# Reading a nanobody interface on 1,4-dihydroxy-2-naphthoyl-CoA hydrolase

The starting design is a nanobody modelled against 1,4-dihydroxy-2-naphthoyl-CoA hydrolase from Cyanobacteriota. None of these binders has been made or tested, so every structure and outcome is a computed prediction.

Target sequence: MGFRYERTVRLADTDAAGVVYFARVLSMCHEAYEASLEAAGVPLASWIREGTIALPIVHAHADFYRPLSCGDQLAIALAPQPLGDSEFAVAYELTGQEPTGPKLAEATTRHACIQPQQRQRIPLPVALWQWLQAA

Starting nanobody: QVQLQESGGGLVQAGGSLRLSCTYSGQTAFVNAMGWFRQAPGKERETVATISVIGDSTQYADAVKGRFTISRDNAKDTVYLEMNSLKPEDTAVYYCASIRRLSDDSLEYNWGQGTQVTVSS

Residues are numbered sequentially along each chain, without an antibody numbering scheme. The binder's CDR1 lies against the target's N-terminus and neighboring strands. CDR2 reaches target M1, A75 and P99, while CDR3 meets Y65, R66, E93 and the loop from T100 to K103. Each design changes the parent, meaning the best design so far.

## 1. R100Y

Binder R100, in CDR3, forms a salt bridge with target E93 and sits near the like-charged K103. Would R100Y give a better predicted binder?

No, a worse one, and the model cannot place it reliably. Tyrosine removes the repulsion from K103 but also the salt bridge, which probably matters more.

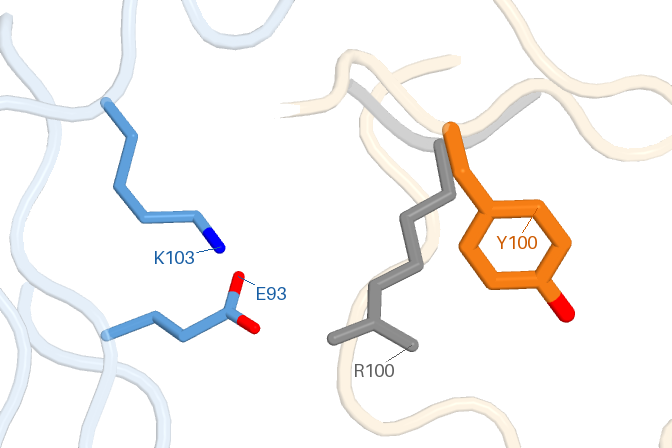
R100Y laid onto the parent's pose near target E93 and K103, with the old side chain gray, the new one orange and target residues blue. Each close-up shows one of several predicted models, with close polar atoms joined by dashes; the description keeps to bonds found in a majority of the models.

## 2. V31F

Binder V31, in CDR1, rests against target M1 and makes a backbone hydrogen bond to R4. Is V31F a gain, a loss or neutral for predicted binding?

A loss. The binding arrangement becomes uncertain, perhaps because a phenyl ring crowds the spot where the backbone must approach R4.

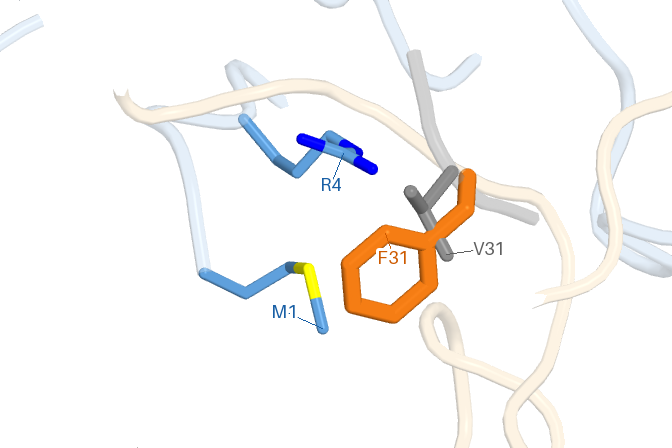
V31F laid onto the parent's pose, with target M1 and R4.

## 3. F30I

Binder F30, in CDR1, covers target strand residues A77, L78, A79, A91, Y92 and E93. True or false: with F30I, the binder is predicted to bind less well than the parent.

True, and no dependable placement emerges. Isoleucine is hydrophobic too, but its short, branched shape may cover this patch less well than a flat ring.

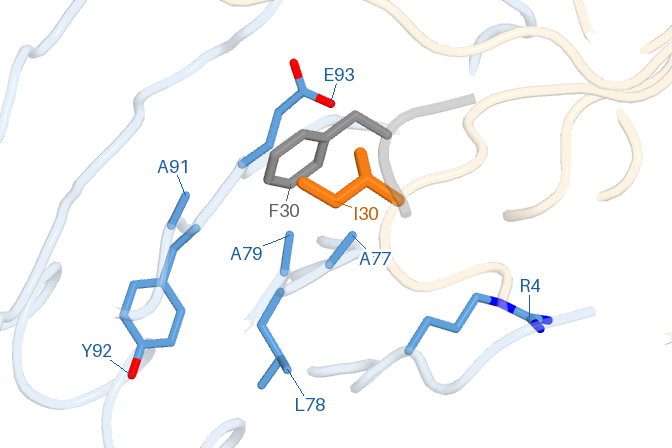
F30I with target R4, A77 to A79 and A91 to E93.

## 4. S52G

Binder S52, in CDR2, lies against target P99. Does predicted binding drop with S52G?

No, it climbs sharply. G52 only grazes P99, but binder T28 gains a backbone hydrogen bond to target R4, and binder L107 now meets target T100. Removing the side chain may let the surrounding loops settle closer. This design becomes the parent.

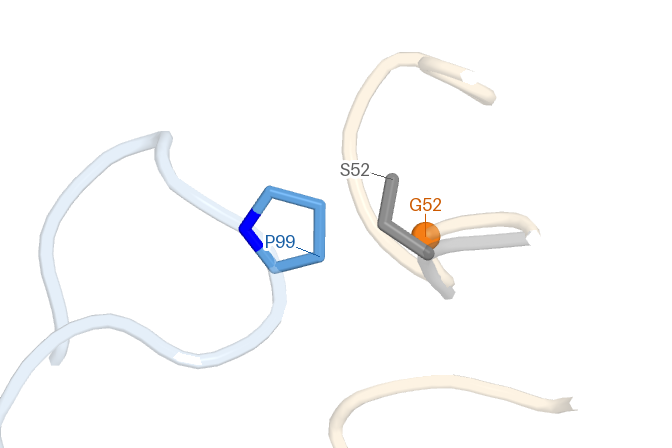
S52G beside target P99.

## 5. R101K

Binder R101, in CDR3, hydrogen-bonds to the backbone of target T100 and G101 and leans on P102. Does R101K help or hurt predicted binding?

It hurts badly, leaving the position of the binder in doubt. Lysine keeps the charge but lacks arginine's broad guanidinium group, so it may bring a charge to this loop without enough hydrogen bonding to compensate.

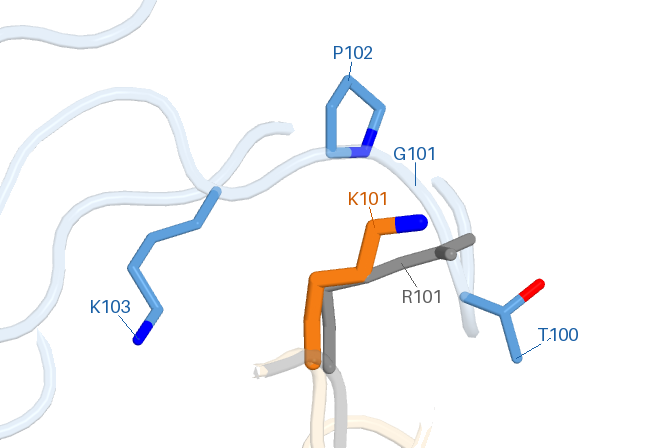
R101K with target T100, G101, P102 and K103.

## 6. G52I

Binder G52 has only slight contact with target P99. Claim: the G52I variant and the parent are predicted to bind about equally. True or false?

False; the variant is predicted to bind far worse, with no trustworthy docking. Since glycine also outperforms serine here, the likely explanation is that there is little room for a side chain.

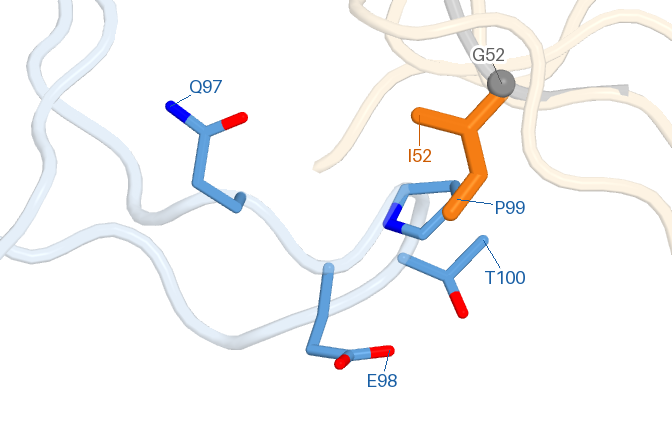
G52I laid onto the parent's pose, with target Q97, E98, P99 and T100.

## 7. I99Y

Binder I99, in CDR3, just brushes target T100. Would I99Y be expected to give a better binder?

No, a much worse one, for which the model finds no convincing fit. So faint an original contact does not explain the loss, though the larger ring might distort the base of CDR3.

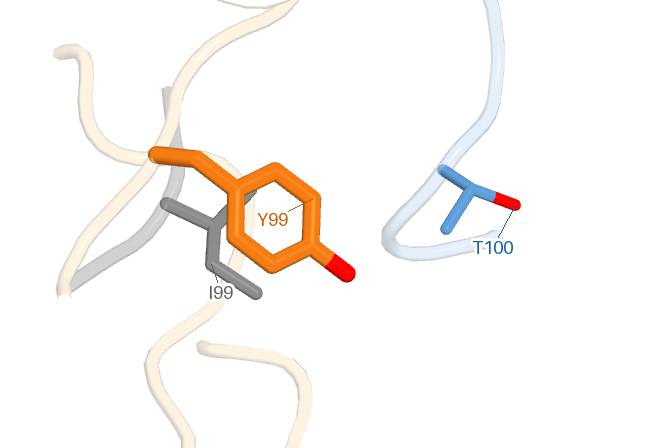
I99Y beside target T100.

## 8. A33M

Binder A33, in CDR1, sits at the edge of contact with target P99 and T100. Does A33M count as a predicted gain, a loss or neutral?

A large loss, and the modelled complex is no longer reliable. The long methionine may intrude on space that the target loop needs.

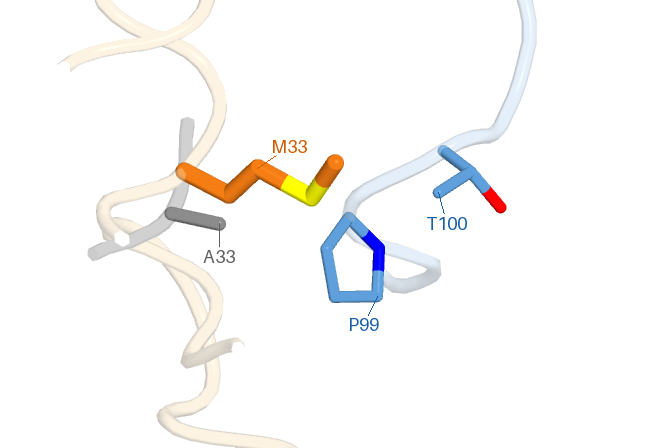
A33M with target P99 and T100.

## 9. R101V

The parent still has R101, hydrogen-bonded to the backbone of target T100 and G101 and touching P102. True or false: with R101V, predicted binding falls below the parent's.

False; it is predicted to bind better. V101 gives up the hydrogen bonds and nestles against T100, G101 and P102. A compact, uncharged group plausibly suits this loop, avoiding the cost of partly burying the charge that arginine and lysine both carry. This design becomes the parent, carrying S52G+R101V.

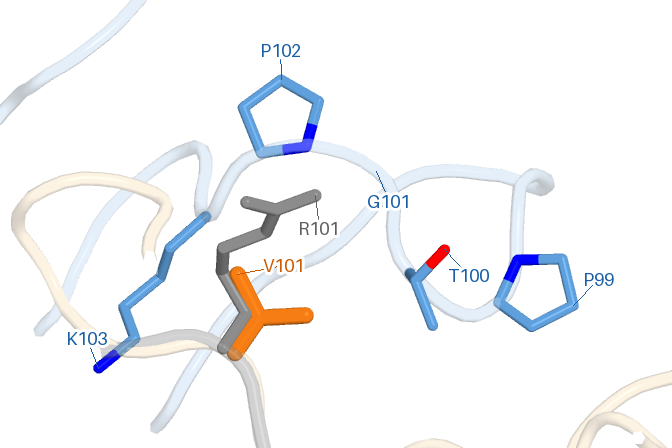
R101V with the target loop from P99 to K103.

## 10. F30M

Binder F30 still spans target A77 to A79 and A91 to E93. Does F30M lower predicted binding?

Yes, it drops. M30 reaches the same residues, but binder S103 no longer rests against target Y65. A flexible chain may anchor the binder less firmly than a rigid ring, allowing a shift elsewhere.

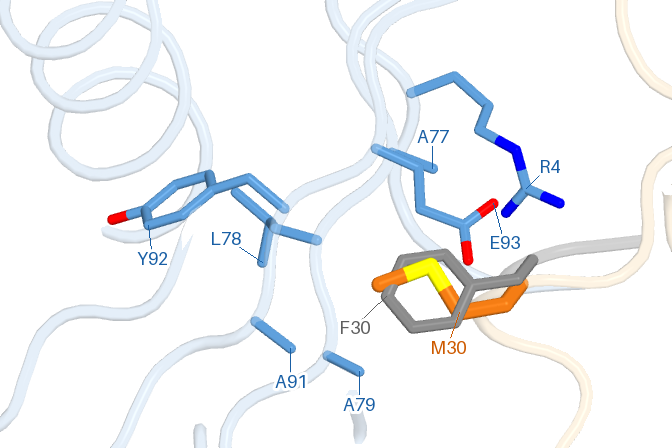
F30M with target R4, A77 to A79 and A91 to E93.

## 11. L102W

Binder L102, in CDR3, makes glancing contact with target K103. In the prediction, does L102W help or hurt?

It hurts. W102 touches K103 just as lightly, while binder V101 loses contact with target P102 and binder S103 loses its hydrogen bond to target K103. The bulky ring seems to displace its neighbors without adding useful contact.

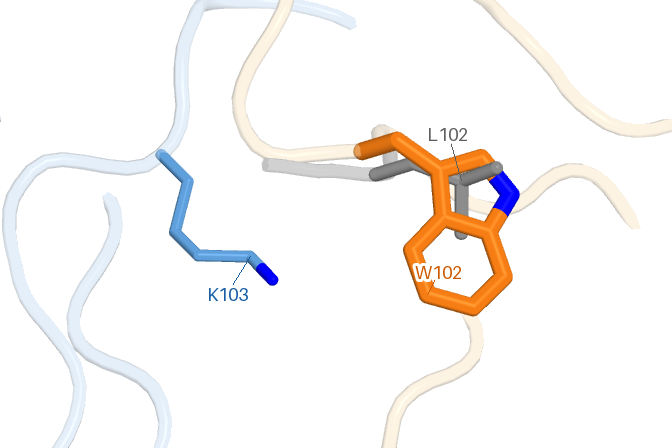
L102W beside target K103.

## 12. L107F

Binder L107, in CDR3, sits against target T100. Claim: L107F leaves predicted binding about the same. True or false?

False; the variant is expected to bind worse. F107 keeps the T100 contact, but the hydrogen bond from binder S103 to target K103 disappears. The larger side chain may nudge CDR3 out of line.

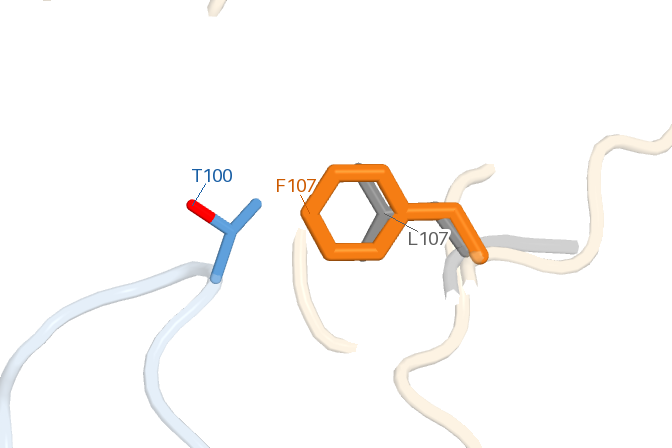
L107F beside target T100.

## 13. D105N

Binder D105, in CDR3, forms a salt bridge with target R66. Would choosing D105N yield a better predicted binder?

No, a far worse one, whose placement on the target is unresolved. Asparagine is nearly the same size as aspartate but neutral, which points to the negative charge as the important feature.

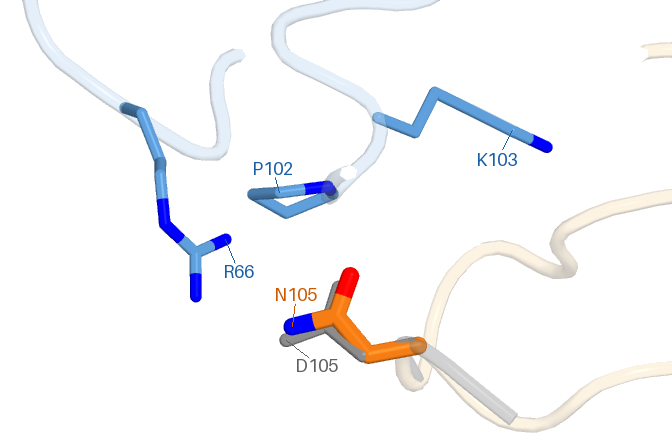
D105N laid onto the parent's pose, with target R66, P102 and K103.

## 14. F30L

The ring of binder F30 lies across target A77 to A79 and A91 to E93. Is F30L predicted to be a gain, a loss or neutral?

A loss. L30 keeps A77 to A79 and E93 but no longer reaches A91 or Y92. Binder T28 also loses its hydrogen bonds to target G2 and R4, and binder S103 its bond to target K103. Leucine appears too small to fill the patch and steady the surrounding contacts.

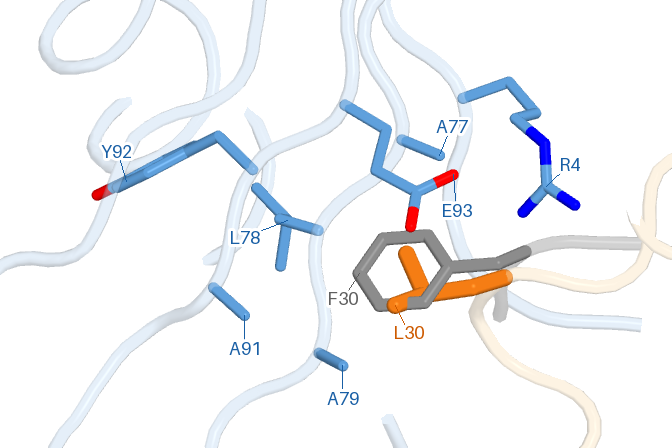
F30L with target R4, A77 to A79 and A91 to E93.

## 15. F30Y

Binder F30 meets the same strand patch, including target A77, A79 and A91, with a wholly nonpolar ring. True or false: F30Y is predicted to bind less well than the parent.

True, and by a wide margin; the model cannot settle on how it binds. The added hydroxyl may clash, or be buried without a hydrogen-bond partner.

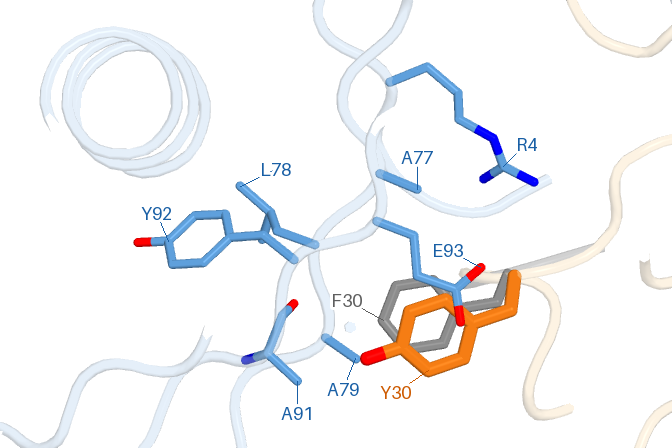
F30Y with target R4, A77 to A79 and A91 to E93.

## What this target wants from a binder

The best design is S52G+R101V, from design 9. It is predicted to bind far better than the start, although confidence in its modelled interface is only moderate.

Final nanobody: QVQLQESGGGLVQAGGSLRLSCTYSGQTAFVNAMGWFRQAPGKERETVATIGVIGDSTQYADAVKGRFTISRDNAKDTVYLEMNSLKPEDTAVYYCASIRVLSDDSLEYNWGQGTQVTVSS

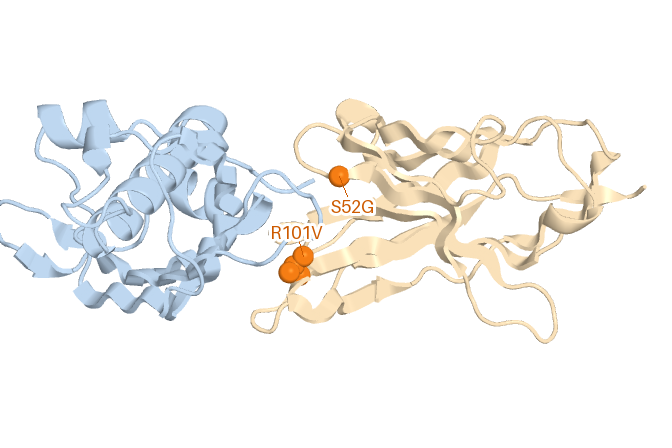
The final complex, with the target pale blue, the binder pale orange and the side chains that differ from the start shown as orange spheres.

On the target's strands, the predictions favor phenylalanine at binder position 30, ahead of isoleucine, methionine, leucine and tyrosine. Nearby, binder T28, A29 and V31 make backbone hydrogen bonds to target R4, while binder Y24, T28, V31, M34 and V53 gather around target M1. Of these supporting positions only 31 is varied, and valine fares better than phenylalanine.

Opposite the target's charges, the predictions favor keeping both salt bridges: binder R100 with target E93, and binder D105 with target R66. Binder S103 adds hydrogen bonds to target K103 and E106, and the K103 bond is missing in several poorer designs.

Along the target loop from P99 to K103, they favor modest side chains on the binder: glycine at 52, valine at 101, and the original A33, I99, L102 and L107. Avoid lysine at 101 and extra bulk around this loop, where a light contact does not mean there is room to fill.